The target is a Holliday junction resolvase from Acetobacteraceae, possibly a single domain of it.

Target sequence: MLLALDLSTHTGWAAAEPSDVPRAGVWHLRGDGIGAYGTALQDCLDDLHKLCRFTRVVMEAPLPPGAQTHAATARIQLGLAAAVEMWAYQLSIPCQEASASTVRKAVIGNGRAKKDDVMAWVRRKGWSAIDDNAGDALALWEYARHRGPMQMRSAA

Starting binder, a 65-residue minibinder: QYTQLEYRLLGVLQFLADDLAKKGKKDGVKYLEKKYKNAKIKSKEEFEKDFKELVSDYEKILKEN

Predicted structure:
């Protein structure tokens, strides 16, 4: 099963076989510091992996250094990305990434599409998302399901 | 409002309930939500118990017509 992640303390996830209708939701990560957030994220990954056996994980690429406006947010995003990469590595699951602009350009036709545009796109697909975190994960899932491992950047 | 263990179980509940809803098991969705949505979980042992029970209940609902 293909898993797509939009990493934050409210991590959006989307999952399905590439030919199926995707399921999506949000994991609320709690704790004090990135060690707690990363552990919580890995626990959530393990829970779903027991149920559906992921064979490929894709995540939204963190913003480049200097592109993020707040240092604490950048640290959390990089730390969560590392937690996913470590989890996938230990399980021999391919882990790949794409930027939000690349995904939105391919899926919506506009690399500068805003969150409202992503949510409108989700509704046009006939899918549902609880919020924009789940919506972004669905867009990434849609992007990745049409592309093989050699067509996306490896996060590992 | 929710602890991390309770949020973990809610994530699993959402995943399984969404699958049941897509398969037309509406009474099963209501049953799972009533039983697990507000479960109080104080330890990893309680989480593992509730996780196993939730999965077992989900599997039983799938087998029913």
């Amino acid at each position: 099963m293909l898993l797509a992640l939009d990493l934050s303390t409210h991590t959006g996830w989307a999952a399905a076989e590439p030919s199926d209708v995707p399921r999506a939701g949000v994991w609320h990560l709690r704790g004090d510091g990135i060690g707690a957030y990363g552990t919580a994220l890995q626990d959530c990954l393990d829970d779903l992996h027991k149920l559906c056996r992921f064979t490929r994980v894709v995540m939204e690429a963190p913003l480049p250094p200097g592109a993020q406006t707040h240092a604490a947010t950048a640290r959390i995003q990089l730390g969560l990305a590392a937690a996913v990469e470590m989890w996938a590595y230990q399980l021999s699951i391919p882990c790949q990434e794409a930027s939000a602009s690349t995904v939105r350009k391919a899926v919506i036709g506009n690399g500068r599409a805003k969150k409202d545009d992503v949510m409108a796109w989700v509704r046009r697909k006939g899918w549902s998302a609880i919020d924009d975190n789940a919506g972004d994960a669905l867009a990434l899932w849609e992007y990745a399901r049409h592309r093989g491992p050699m067509q996306m950047r490896s996060a590992a | 409002q929710y602890t991390q263990l309770e949020y973990r179980l809610l994530g699993v509940l959402q995943f399984l309930a969404d699958d049941l809803a897509k398969k037309g098991k509406k009474d099963g969705v209501k049953y799972l939500e009533k039983k697990y949505k507000n479960a109080k979980i104080k330890s990893k042992e309680e989480f593992e118990k509730d996780f196993k029970e939730l999965v077992s209940d989900y599997e039983k609902i799938l087998k029913e017509n």

Nothing here is tested at the bench; all structures and effects on binding are model predictions.

Trial 1 changes Q4 to tyrosine in the binder's first helix. Against the target, the Q4Y form is predicted to perform far worse than the current lead, the starting design. Q4 hydrogen bonds to the backbone of target R30 and rests against R30 and A40. Tyrosine keeps A40 and forms a hydrogen bond with target D43, but leaves R30, while binder F47 loses touch with target D47. The new bond appears to be a poor substitute for the hold on the R30 loop.

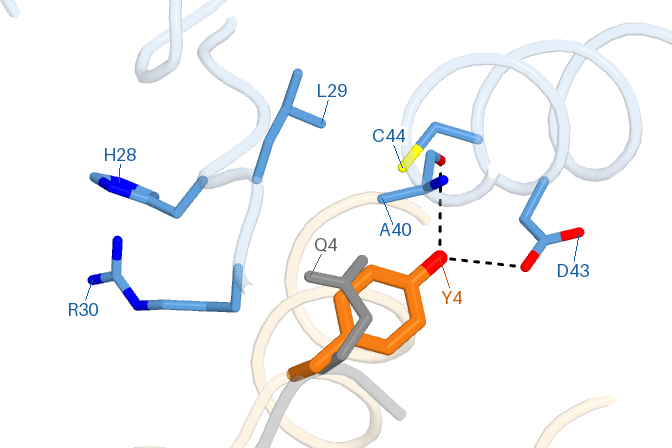
Q4Y near target R30, A40 and D43, with the old side chain gray, the new one orange and target residues blue. These views use one predicted model apiece and draw its polar contacts as dashes; the text counts only contacts that most of the models share.

Trial 2 combines Q4E and Y7L. Their predicted effect is to weaken binding greatly. L7 still lies against target H28 and R30, as the tyrosine does. E4, however, gives up glutamine's contacts and puts a negative charge near target D43. Repulsion and the missing backbone bond are plausible causes, though a cost from Y7L cannot be excluded.

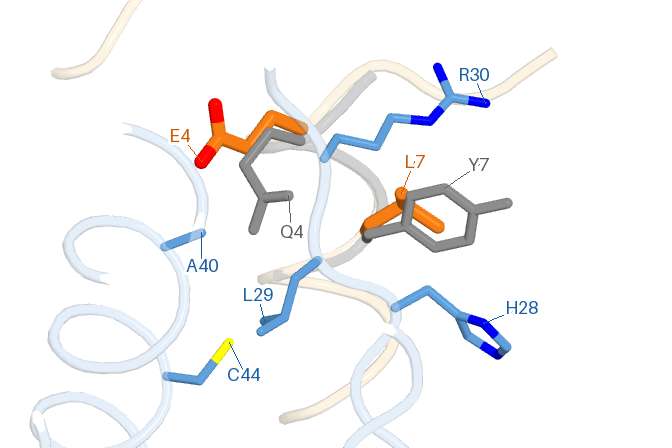
Q4E and Y7L with target H28, L29, R30, A40 and C44.

Trial 3 makes L16Y, and the variant shows a large loss of predicted affinity. Binder L16 sits in the first helix and makes a hydrophobic contact with target L51. With tyrosine, the model cannot place the binder reliably, so there are no new contacts to read. The longer, polar-tipped ring may not fit where leucine does.

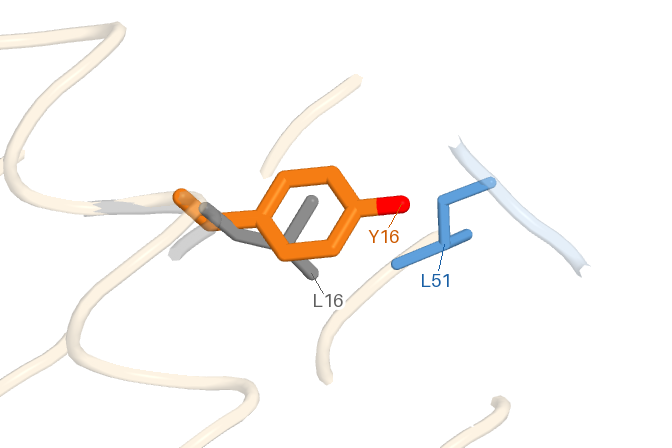
L16Y beside target L51.

Trial 4 tries F15S. This form is expected to perform far worse than the current lead. Binder F15, also in the first helix, nestles among target W13, R23, L48, L51 and C52. Serine keeps W13 and hydrogen bonds to R23, but cannot reach the leucines or the cysteine. The salt bridge from binder D19 to target R23 also goes. A small polar group probably leaves too much of this largely nonpolar pocket empty.

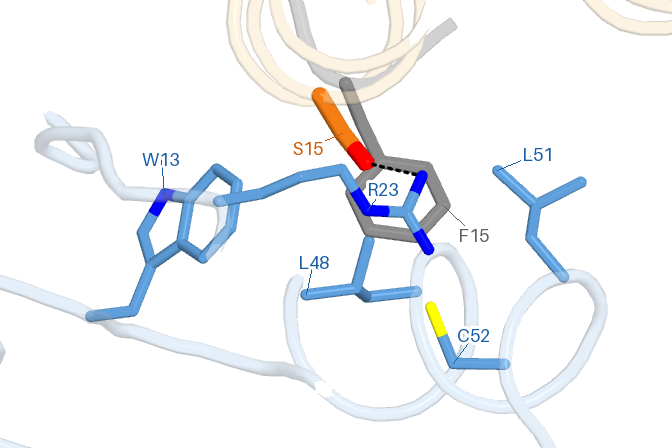
F15S among target W13, R23, L48, L51 and C52.

Trial 5 introduces R8H, which sharply weakens modelled binding. Binder R8 forms salt bridges with D43 and D47, acidic residues a turn apart on a target helix. The histidine variant has no trustworthy placement on the target. Shorter and mostly uncharged at neutral pH, histidine is unlikely to replace those bridges.

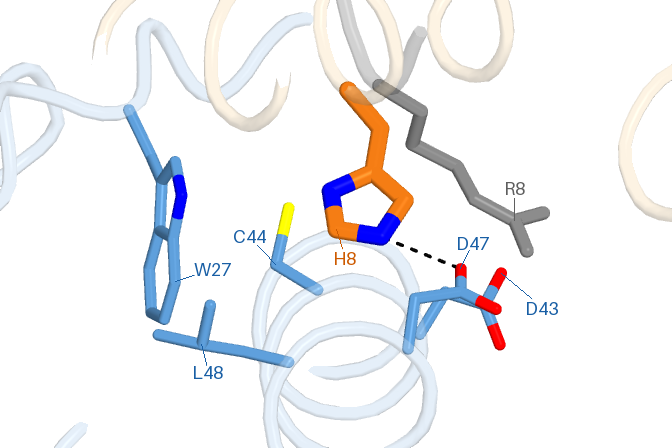
R8H with target W27, D43, C44, D47 and L48.

Trial 6 makes L16P, for a large drop in predicted affinity. No dependable binding arrangement emerges. Proline has less reach than leucine toward target L51 and lacks the backbone NH that a helix needs. With the tyrosine result, this suggests that position 16 is particular about shape.

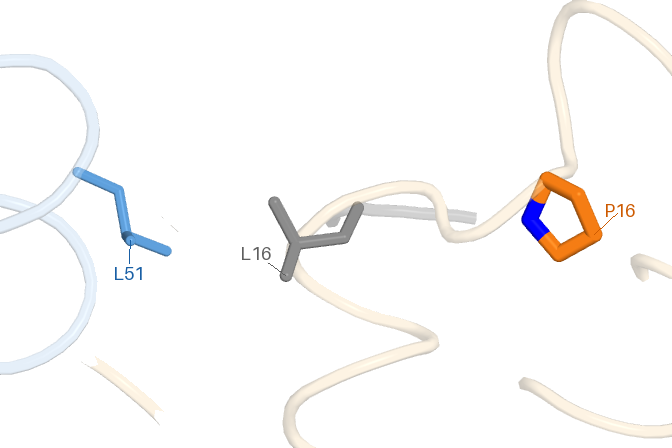
L16P, overlaid on the earlier design's pose, beside target L51.

Trial 7 pairs R8Y with L16I. The resulting binder is predicted to perform far worse than the current lead, and its position on the target is uncertain. Tyrosine removes the positive charge that pairs with target D43 and D47, consistent with the R8H result. Isoleucine stays hydrophobic but branches closer to the backbone, which could disturb the fit against target L51. Either change could be responsible.

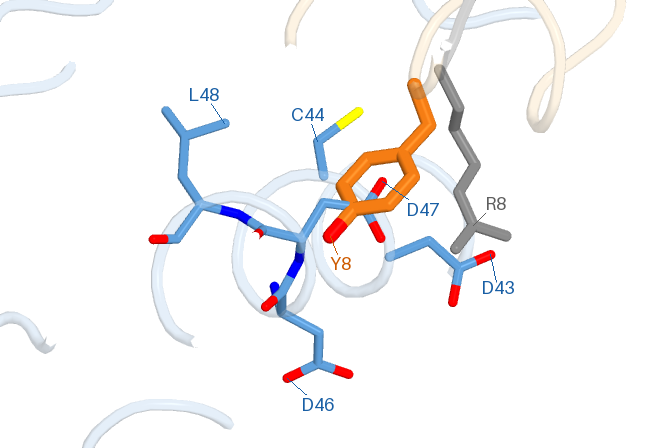
R8Y, overlaid on the earlier design's pose, with target D43, C44, D46, D47 and L48.

Trial 8 tests F15Q. Its computed effect is to weaken binding severely, and the model settles on no reliable complex. Glutamine is longer than serine, but offers a polar amide where phenylalanine presents a flat nonpolar ring to target W13, L48 and C52. Length alone does not seem to satisfy this pocket.

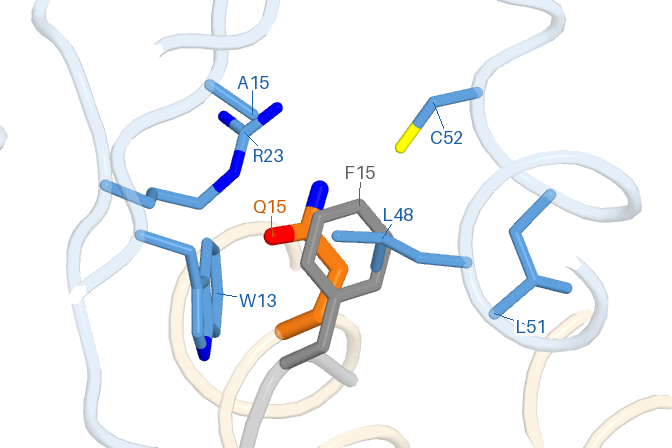
F15Q among target W13, A15, R23, L48, L51 and C52.

Trial 9 makes F51Y in the binder's third helix, and the variant gains predicted affinity. F51 lies across target D47, K50 and L51. Tyrosine loses K50, keeps D47 and L51, and hydrogen bonds to the backbone of D47. Elsewhere, binder F15 gains a backbone hydrogen bond with target R23, and binder K22 meets target V21. The hydroxyl probably helps by adding a polar anchor while preserving the ring. F51Y becomes part of the current lead.

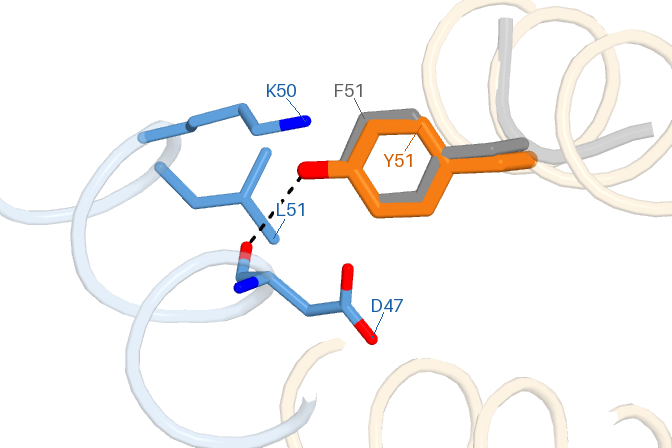
F51Y against target D47, K50 and L51.

Trial 10 adds D18Q in the first helix. Against the target, this form is predicted to perform better than the current lead. Binder D18 rests against target R23; glutamine keeps that contact and also hydrogen bonds to the backbone of target A24. Its extra length and amide donor suit the backbone of a strand. The gain comes despite losing the binder D19 salt bridge to target R23 and the K22 contact with target V21. D18Q is carried forward with F51Y.

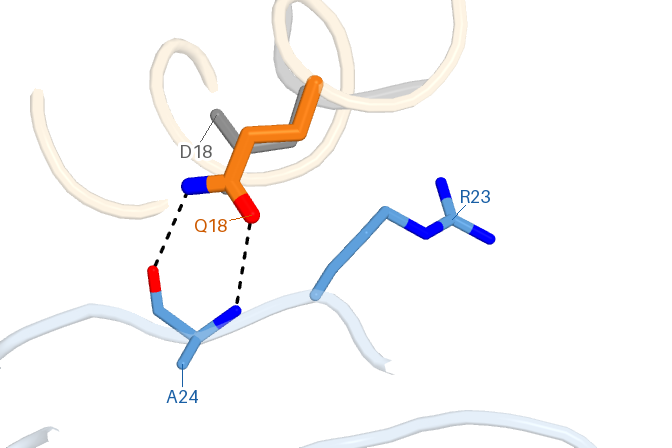
D18Q beside target R23 and A24.

Trial 11 makes A39K, which leaves predicted binding about as it is. Position 39 lies in a binder loop, and neither alanine nor lysine makes lasting contact with the target, so the added charge presumably has no partner there. The current lead keeps A39.

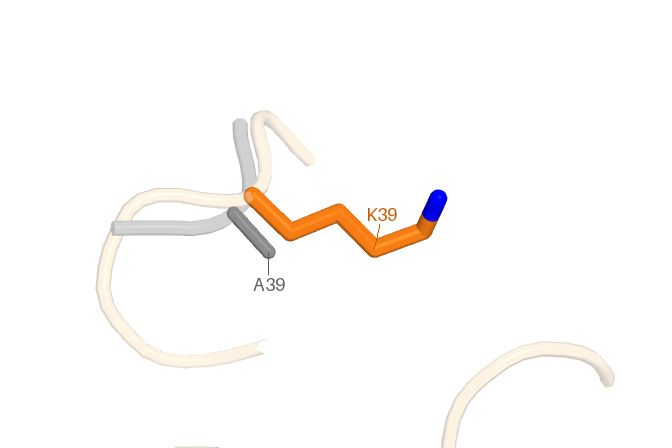
A39K, with no target residue close enough to draw.

Trial 12 combines Q14M and Q18I, and the pair brings a large loss of predicted affinity. In the current lead, binder Q14 and Q18 hydrogen bond to the backbones of target V26 and A24, respectively. M14 only grazes target W13, G25, V26 and I130, while I18 keeps just the R23 contact. Binder Q4 also loses its bond to target R30, and binder F15 and L16 lose target M1 and L51, respectively. Hydrocarbon side chains and methionine's thioether cannot stand in for the amides, a likely cause, although the two changes are not separated.

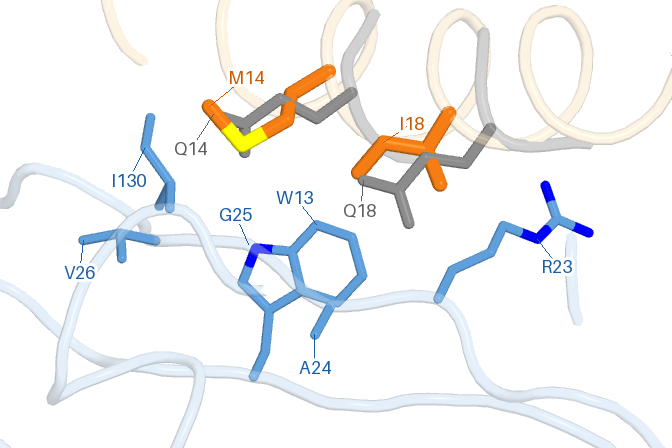
Q14M and Q18I with target W13, R23, A24, G25, V26 and I130.

Trial 13 tries K42D in a binder loop. This form is computed to perform far worse than the current lead, with no reliable placement on the target. K42 has no persistent target partner, so the contacts do not explain the result. Reversing the charge might disturb the binder's own structure, but that is conjecture.

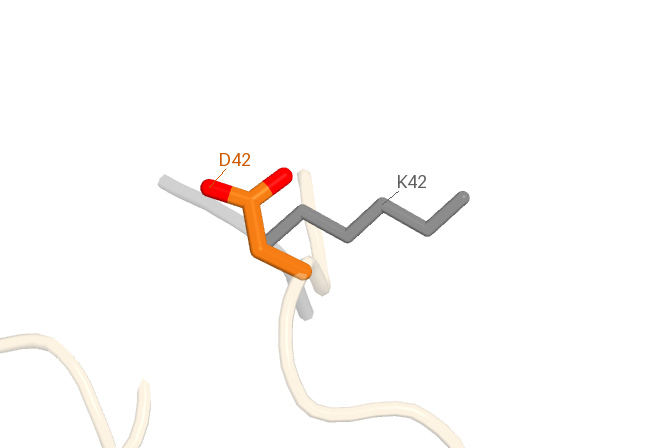
K42D, with no target residue close enough to draw.

Trial 14 makes F15H and F47H together. Their predicted effect is to weaken binding greatly. Binder H15 retains target W13, R23, L48 and C52, but loses M1, L51 and the backbone bond to R23. In the third helix, H47 only brushes target D47, against which phenylalanine rests firmly. Binder Y51 loses target L51, though the binder D19 salt bridge returns. Smaller, more polar rings seem to cover this surface less well, but the cost cannot be assigned to either alone.

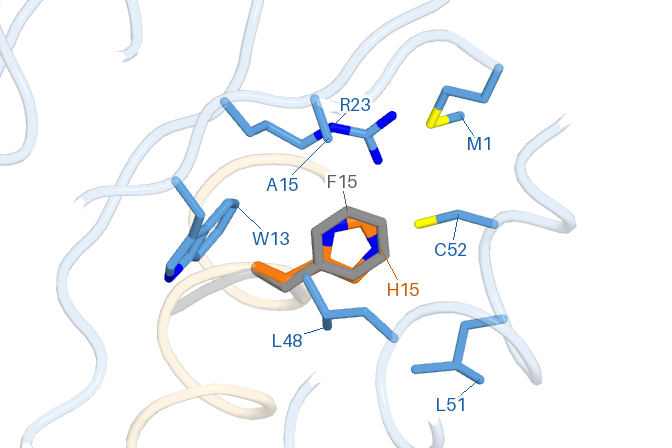
F15H among target M1, W13, A15, R23, L48, L51 and C52.

Trial 15 pairs Y2R with K22I, and the variant gains predicted affinity. In its loop, binder R2 keeps the hydrogen bond to target R30 that Y2 makes through its backbone. At position 22, lysine's salt bridge with target D20 gives way to isoleucine packing against target V21 and R23. Binder Q14 now touches target W13, and binder D19 regains its salt bridge with target R23. On the other hand, binder K23 comes near the like-charged R23, F15 loses its backbone bond, and both F15 and Y51 lose target L51. The nonpolar contact at 22 is a plausible benefit, but neither change is tested alone. Both join the current lead.

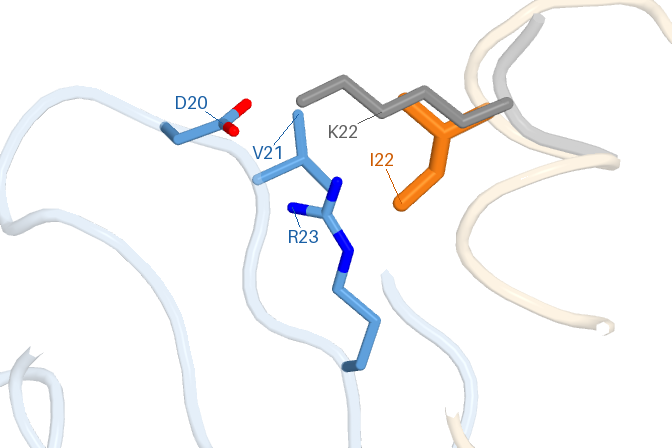
K22I beside target D20, V21 and R23.

Trial 16 tests F15A. Against the target, this form is predicted to perform worse than the current lead. Alanine keeps target W13 and makes a backbone hydrogen bond with R23, but loses the ring's packing against M1, R23, L48 and C52. The binder's Q14 contact with W13 and its D19 and I22 contacts with R23 also disappear. An underfilled pocket again seems likely. The drop is milder than with serine or glutamine, perhaps because alanine is nonpolar, although the surrounding design also differs.

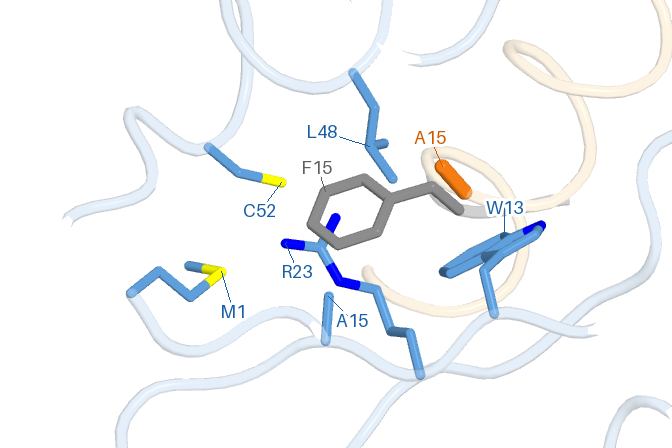
F15A among target M1, W13, A15, R23, L48 and C52.

Trial 17 introduces G11R in the first helix, which greatly weakens modelled binding. Binder G11 sits in light contact with target W13, W27 and L48. Arginine reaches target W27 and C44 and hydrogen bonds to the backbone of H28. Meanwhile, binder Q4, Y7 and F15 lose target A40, H28 and M1, respectively. A long side chain here probably crowds the helix out of its close fit, outweighing the new contacts.

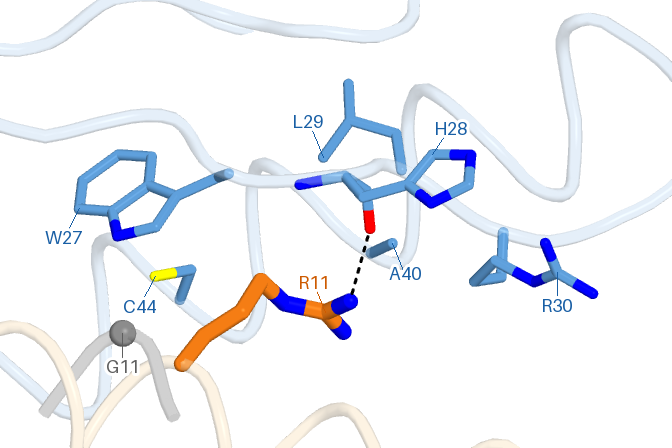
G11R with target W27, H28, L29, R30, A40 and C44.

The best design is the lead from trial 15, carrying Y2R, D18Q, K22I and F51Y. It is predicted to bind far better than the starting design, and its interface is modelled with confidence.

Final binder: QRTQLEYRLLGVLQFLAQDLAIKGKKDGVKYLEKKYKNAKIKSKEEFEKDYKELVSDYEKILKEN

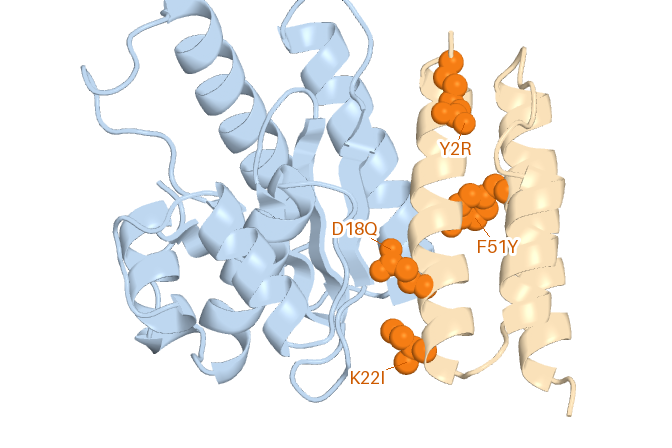
The whole final complex, with the target pale blue, the binder pale orange and side chains that differ from the start as orange spheres.

The predictions favor a binder whose first helix carries most of the interface. It needs a large nonpolar ring at 15, phenylalanine among those tried, for the pocket formed by target M1, W13, R23, L48 and C52. Leucine at 16 suits target L51, and arginine at 8 complements target D43 and D47. Glycine at 11 appears to allow the close approach.

Around these, the predictions favor side chains that hydrogen bond to the target's backbone: binder Q4 to R30, Q18 to A24, Y51 to D47 and probably Q14 to V26. With less direct evidence, they support isoleucine at 22 against target V21 and R23, introduced along with R2, and keeping the binder's aromatic Y7 and F47.

The modelled results argue against small or polar residues at 15, tyrosine or proline at 16, removing the charge at 8, arginine at 11, tyrosine or glutamate at 4, and making both 14 and 18 hydrophobic. Positions away from the target also call for care, since lysine is tolerated at binder position 39 but aspartate at 42 is predicted to be very costly.